The target is a DUF2249 domain-containing protein from Halobacteria.

Target sequence: MQSPETVVDGTNAPSDRPRTVIDVRSLGPPEPLKNTLEKLVELPDETVLVQRNDRVPQFLFPKLEDRGYAYETVEGGEASDDSEGRSPSSGRTQSGDEVVTVIWRP

Starting minibinder sequence: SEELEQDYLMSYVFDYYPPERTERMLRLVEDEGASEDEAVRIISRKSRVPVSVLRRIFRLLLSDPRFRRRFRKMVEWVLRRARQ

Modelled complex:
């Protein structure tokens, strides 16, 4: 998986702005939503926020739209369609399984 | 606040469940007349979402028309996105 900051270059996000990364992969609901929205309030408008997650943050997206943000999500090339997603075996097979969401003011 | 707590409940299901399951939750209430207990039983099978969260969501879907409207709009949104 590309570094989260390098993922920005593959999106429509402005490439000449500062980037800040948050990692919510170890957090359960509601913390990913809460931390992301709070961080956006703290950041200068020109800063691109990069969220690292272990799932697609679908509920976040309309919240971003309502607040005037653009965003793009890049998945790590692994998808699960059983139950609500990931059901890893007892082995450690989830390394590199991540979803990156890039968020910016257009 | 109450609206914030409802957003947190919704984030559980819309981030963890495929769109079809969130649609099923809505149909259980709107089309099939399921009780809270019936709906929780049906949806909780093989799920990482805590039963207590599902119960609170179904209680709101059954008793609060404003919450149901917000939930329906989100179901419609995730279904449209899945078709893209």
């Amino acid at each position: 998986m590309q570094s989260p900051e390098t993922v920005v270059d593959g999106t429509n996000a402005p490439s000449d702005r500062p980037r800040t990364v948050i990692d919510v992969r170890s957090l359960g609901p509601p913390e990913p939503l809460k931390n992301t929205l709070e961080k956006l309030v703290e950041l200068p408008d020109e800063t691109v926020l990069v969220q690292r997650n272990d799932r697609v943050p679908q509920f976040l997206f309309p919240k971003l739209e309502d607040r005037g943000y653009a965003y793009e999500t890049v998945e790590g090339g692994e998808a699960s369609d059983d139950s609500e997603g990931r059901s890893p075996s007892s082995g450690r097979t989830q390394s590199g399984d991540e979803v990156v969401t890039v968020i910016w003011r257009p | 606040s109450e609206e914030l707590e409802q957003d947190y409940l919704m984030s559980y299901v819309f981030d963890y469940y495929p769109p079809e399951r969130t649609e099923r939750m809505l149909r259980l209430v709107e089309d099939e007349g399921a009780s809270e207990d019936e709906a929780v039983r049906i949806i909780s099978r093989k799920s990482r979402v805590p039963v207590s969260v599902l119960r609170r969501i179904f209680r709101l879907l059954l008793s609060d028309p404003r919450f149901r409207r917000r939930f329906r709009k989100m179901v419609e949104w995730v279904l449209r996105r899945a078709r893209q």

Every structure and binding outcome described here is predicted by computation, and none has been measured.

## Trial 1: W77F

The change W77F, in helix 5 of the binder, is predicted to strengthen binding. Phenylalanine lies against the target's F61 and P62 just as tryptophan does, and either aromatic side chain suits that nonpolar pair, so the contacts do not explain the gain. The variant becomes the parent, the best design so far, on which further changes are made and judged.

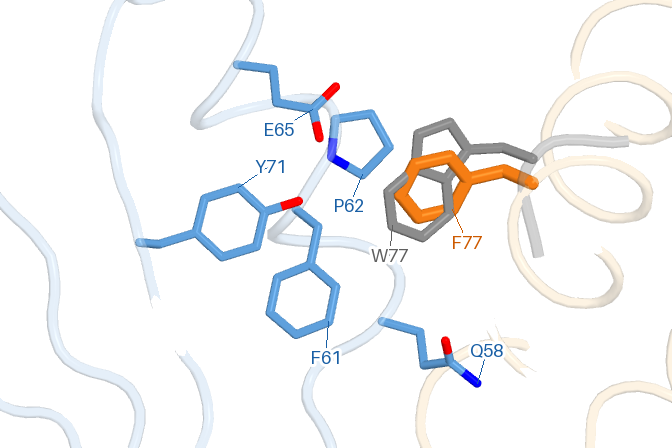
W77F near target residues F61 and P62, with the old side chain gray, the new one orange and the target's residues blue. Each close-up shows one of several predicted models, with close polar atoms joined by dashes; the discussion ignores those that don't recur across predictions.

## Trial 2: Y16R

With Y16R in helix 1, the binder comes out far behind the parent in the prediction. The tyrosine rests against the target's P29 and R55, whereas the variant cannot be placed reliably on the target. Repulsion between the new arginine and R55 is a plausible cause, and Y16 stays.

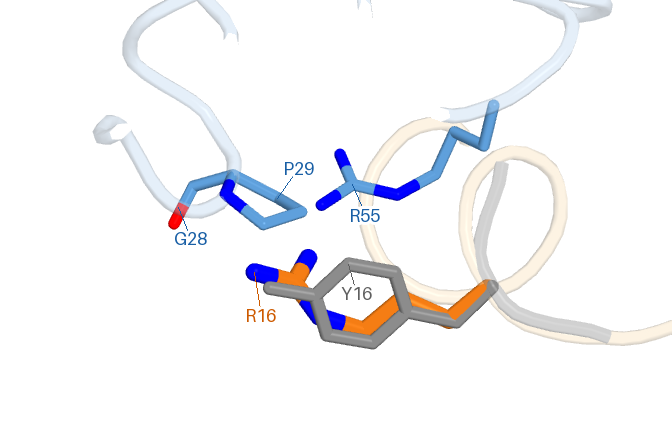
Y16R overlaid on the parent's pose, beside target residues G28, P29 and R55.

## Trial 3: V78L

The predicted effect of V78L, in helix 5, is negative. Both side chains touch the target's Q58, but with leucine the binder's M74 loses contact with Q58, and its D15 with target P57. The longer side chain may nudge the surfaces apart, so that added nonpolar bulk costs contact. Valine is kept.

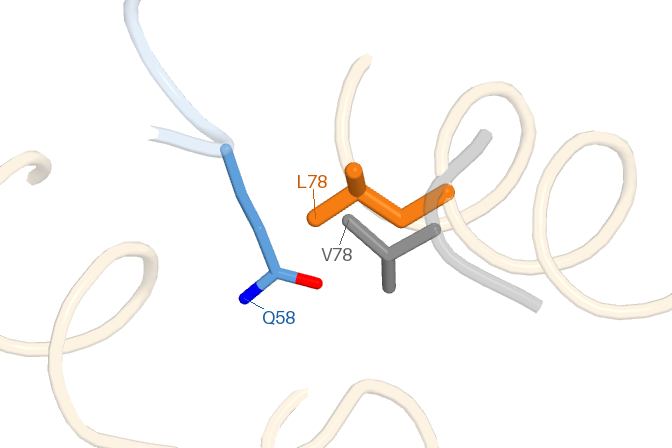
V78L next to the target's Q58.

## Trial 4: Y12F

In helix 1, Y12F leaves predicted binding about the same. Removing the hydroxyl removes a hydrogen bond to the backbone of target P29, while the ring still leans on that proline. This suggests that the hydrogen bond adds little. The parent retains tyrosine.

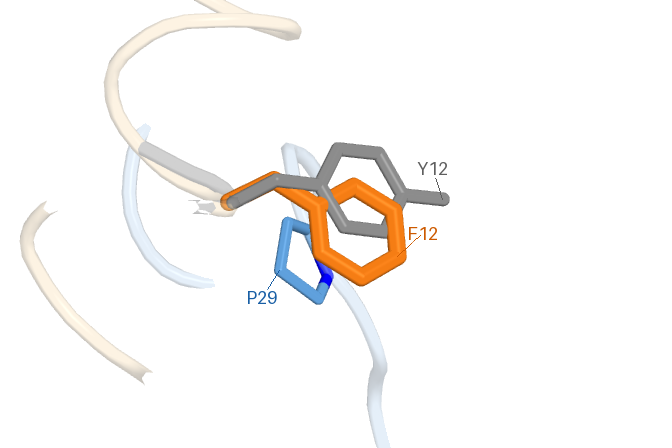
Y12F at target P29, with the old binder superimposed on the new pose.

## Trial 5: S11I/M74E

Combining S11I in helix 1 with M74E in helix 5 is predicted to weaken binding greatly. In the parent, both positions touch the target's F59, and M74 also reaches target Q58 and P62. The variant yields no dependable complex. A branched isoleucine might crowd the interface, or glutamate might be costly to bury beside a ring, but the two effects cannot be separated. Neither change is kept.

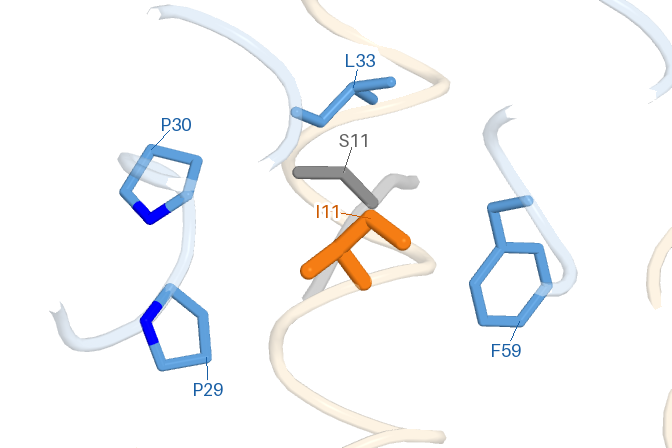
S11I among target residues P29, P30, L33 and F59.

## Trial 6: Y16Q

The helix 1 change Y16Q comes out roughly level with the parent in the prediction. Glutamine maintains the contact with target P29 and forms a hydrogen bond to target R55, against which tyrosine simply rests. A neutral polar side chain can apparently stand in for the ring here. The change is not carried forward.

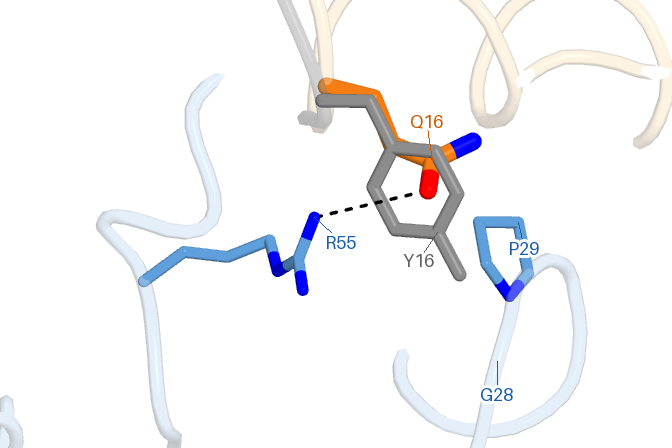
Y16Q beside the target's G28, P29 and R55.

## Trial 7: I43M/M74N

The pair I43M/M74N outperforms the parent in silico. Position 43, in helix 3, has no consistent contact with the target before or after. In helix 5, the shorter asparagine keeps methionine's contact with target F59 but gives up Q58 and P62.

Contacts shift in helix 1 as well. The binder's Y12 now reaches target P30. Its D15 trades contact with target P57 and hydrogen bonds to the Q58 and F59 backbone for contact with P29 and a salt bridge to R55. Neither change can be credited alone, and both enter the new parent.

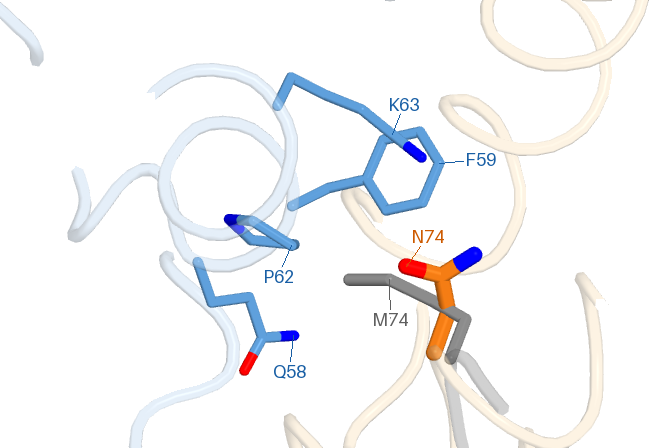
M74N with target residues Q58, F59, P62 and K63.

## Trial 8: Y16R

Made in this new parent, Y16R has a strongly negative predicted effect. Tyrosine here lies against target P29, and the arginine variant again has no trustworthy placement. The positive charge of the target's nearby R55 remains a likely obstacle, and the parent is unchanged.

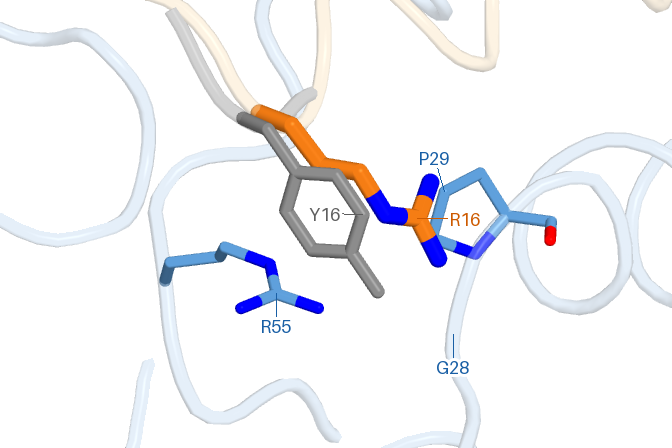
Y16R superimposed on the parent's pose, near target G28, P29 and R55.

## Trial 9: Y17W

Y17W, in the loop after helix 1, comes out ahead in the prediction. Tyrosine only grazes target Q58, and tryptophan makes no lasting target contact, so the benefit is probably indirect. The binder's D15 leaves target P29 and R55, regaining its contact with P57 and its hydrogen bonds to the backbone of Q58 and F59. Since trial 7 improves with the opposite switch, that rearrangement is not a sufficient explanation. W17 joins the parent.

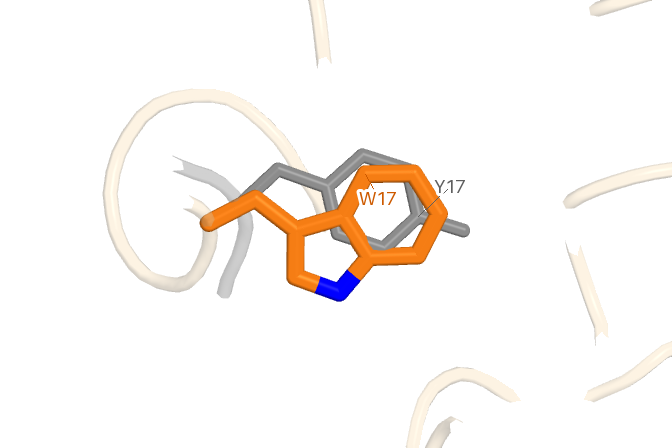
Y17W, with no target residue near enough to be drawn.

## Trial 10: S11E/F14I

Two changes in helix 1, S11E/F14I, are together predicted to weaken binding. Serine touches target L33 and F59; glutamate keeps L33, hydrogen bonds to its backbone and reaches P29, but leaves F59. Isoleucine still meets F59, though the hydrogen bond between the binder's backbone at position 14 and target Q58 disappears. The new contacts may not repay the losses around Q58 and F59. Both changes are dropped.

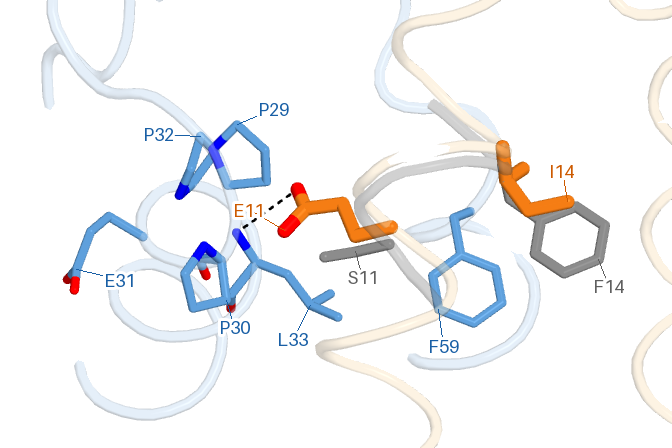
S11E and F14I with the target's P29 to L33 stretch and F59.

## Trial 11: N74Q/V78S

With N74Q/V78S in helix 5, the design underperforms in silico by a wide margin. Glutamine touches target F59 as asparagine does, but serine only brushes Q58, where valine sits snugly. The binder's D15 also loses target P57. The loss of valine's nonpolar bulk is a reasonable suspect, although N74Q may contribute. The parent stands.

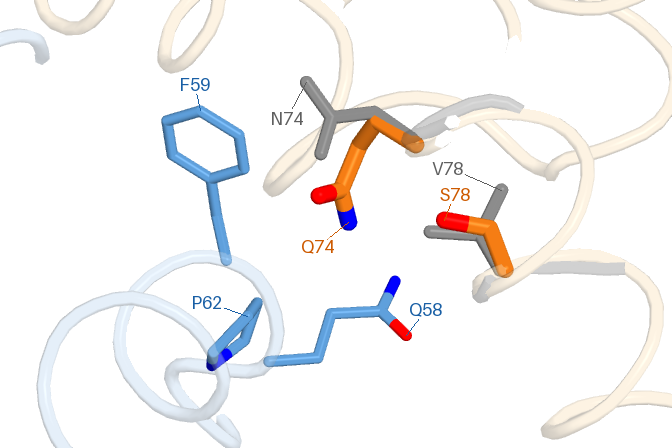
N74Q and V78S near target Q58, F59 and P62, with the old binder overlaid on the new pose.

## Trial 12: Y16R

In the parent that now carries W17, Y16R comes out behind in the prediction. Arginine preserves tyrosine's contact with target P29 but brings its charge close to target R55, supporting the idea of repulsion. Its neighbours on the binder also suffer: Y12 and F14 lose their hydrogen bonds to target P29 and Q58, respectively, and D15 parts from target P57. Tyrosine remains.

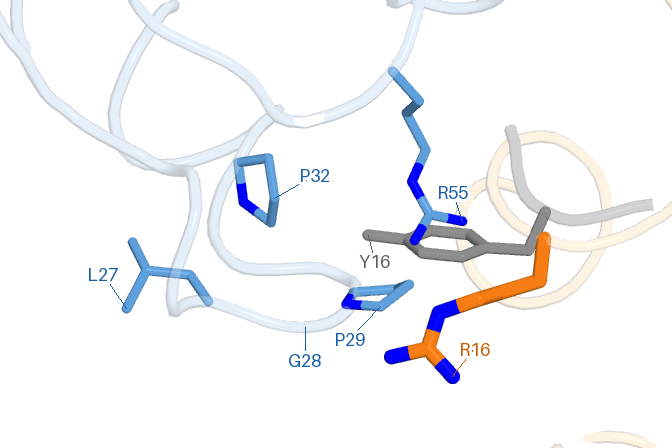
Y16R among target residues L27, G28, P29, P32 and R55.

## Trial 13: Y12M

The helix 1 change Y12M is predicted to weaken binding sharply. Methionine still touches target P29 and P30, without tyrosine's hydrogen bond. The binder's D15 loses its packing against target P57 and F59 and its bond to the Q58 backbone, while the binder's F77 gains contact with target E65. Because Y12F gives up the same hydrogen bond to P29 at no evident cost, the flat ring, a good partner for proline, is probably what matters. The change is discarded.

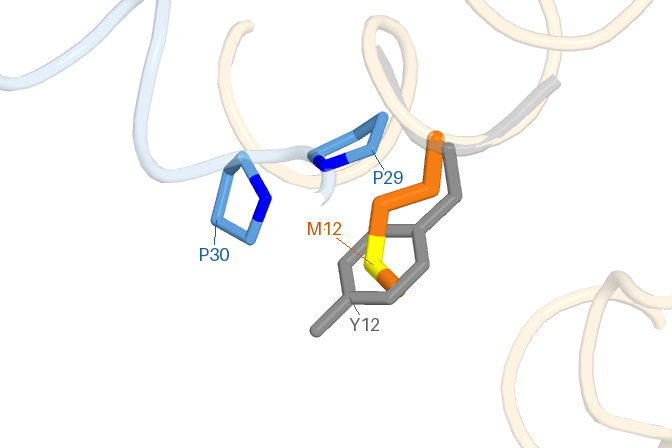
Y12M against the target's P29 and P30.

## Trial 14: F77W

Restoring tryptophan in helix 5 with F77W has an essentially neutral predicted effect. The larger side chain keeps target F61 and P62 and adds Q58, to no clear benefit. Phenylalanine's advantage in trial 1 thus seems to depend on the rest of the sequence. F77 stays in the parent.

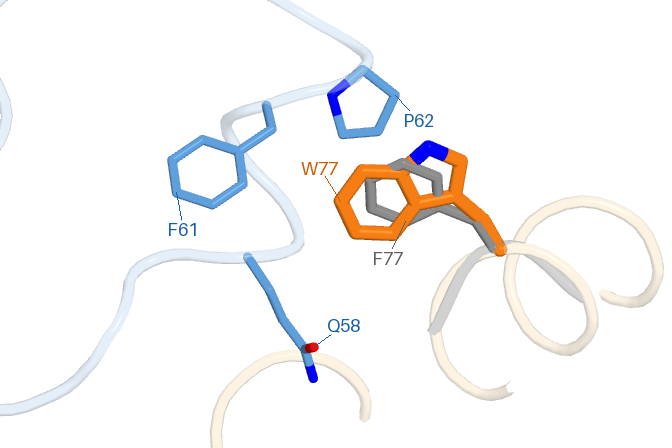
F77W beside target residues Q58, F61 and P62.

## Trial 15: R70L/F77N

For R70L/F77N, both in helix 5, the predicted effect is negative. Leucine removes a positive charge near the target's K63, which ought to help, but neither new side chain holds a target contact. The ring against target F61 and P62 is gone, and target Q58 loses both its contact with binder V78 and its hydrogen bond to binder F14. Losing the ring plausibly outweighs any relief of repulsion, though R70L is untested alone. Neither change is adopted.

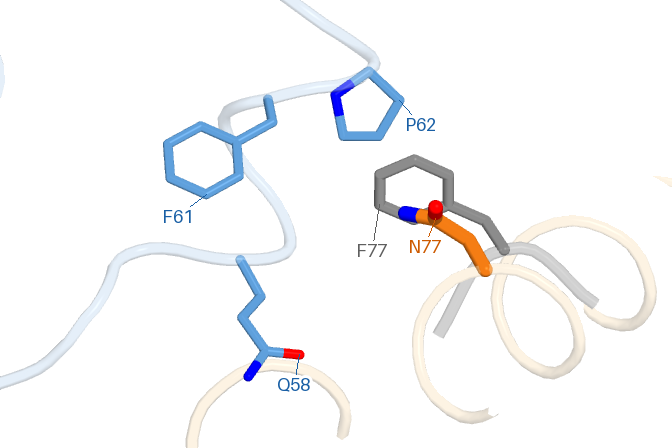
F77N with the target's Q58, F61 and P62.

## Trial 16: Y12R/F77Y

Spanning helices 1 and 5, Y12R/F77Y substantially underperforms the parent in silico, trailing far behind it. Arginine reproduces tyrosine's contacts with target P29 and P30, hydrogen bond included, while Y77 keeps target P62 but loses F61. The binder's S11 separates from target L33, and its D15 from target P57 and the Q58 backbone. The missing ring at 12, the added hydroxyl at 77, or both may be responsible. The parent is retained.

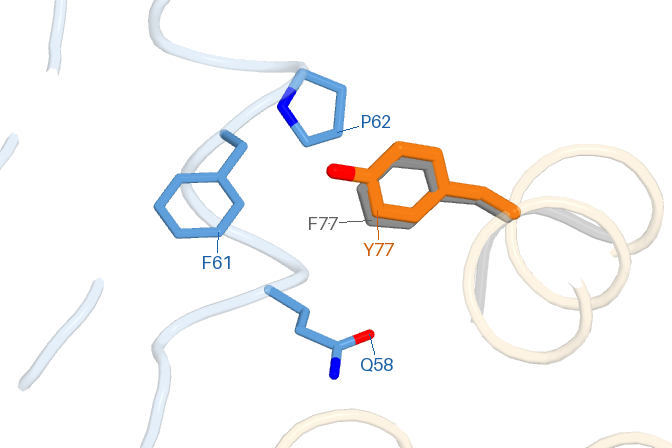
F77Y near target Q58, F61 and P62, with the old binder placed on the new pose.

## What the target asks of a binder

The best design overall carries Y17W/I43M/M74N/W77F. It comes out far ahead of the starting design in the prediction, with a confidently modelled interface.

Final sequence: SEELEQDYLMSYVFDYWPPERTERMLRLVEDEGASEDEAVRIMSRKSRVPVSVLRRIFRLLLSDPRFRRRFRKNVEFVLRRARQ

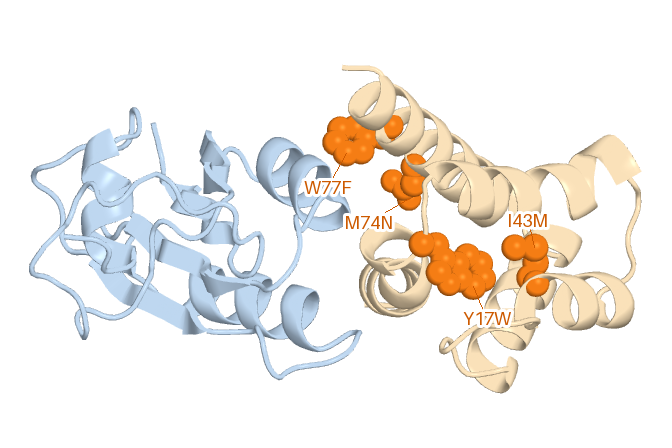
The final complex, with the target pale blue, the binder pale orange and the side chains that differ from the start as orange spheres.

The predictions favor a binder whose helix 1 bridges two patches of the target. At one, binder Y8 meets target P30, L33 and K34, while binder Y12 and Y16 lie against P29. At the other, binder D7, M10, S11, F14 and D15 surround target F59, with D7 forming a salt bridge to K63 and D15 hydrogen bonding to the Q58 and F59 backbone. Position 12 appears to need an aromatic ring, with the hydroxyl optional, and position 16 accepts neutral tyrosine or glutamine. Serine at 11 and phenylalanine at 14 are worth keeping, though their replacements are tested only in pairs.

In helix 5, the predictions favor phenylalanine or tryptophan at 77 against target F61 and P62, and compact valine at 78 against Q58. Asparagine at 74 is favored together with methionine at 43, and tryptophan at 17 helps without any lasting target contact.

The clearest choices to avoid are arginine at 16 beside the target's R55, methionine in place of the ring at 12, and the longer leucine at 78. Paired changes also cast doubt on arginine at 12, glutamate or glutamine at 74, asparagine or tyrosine at 77, and serine at 78.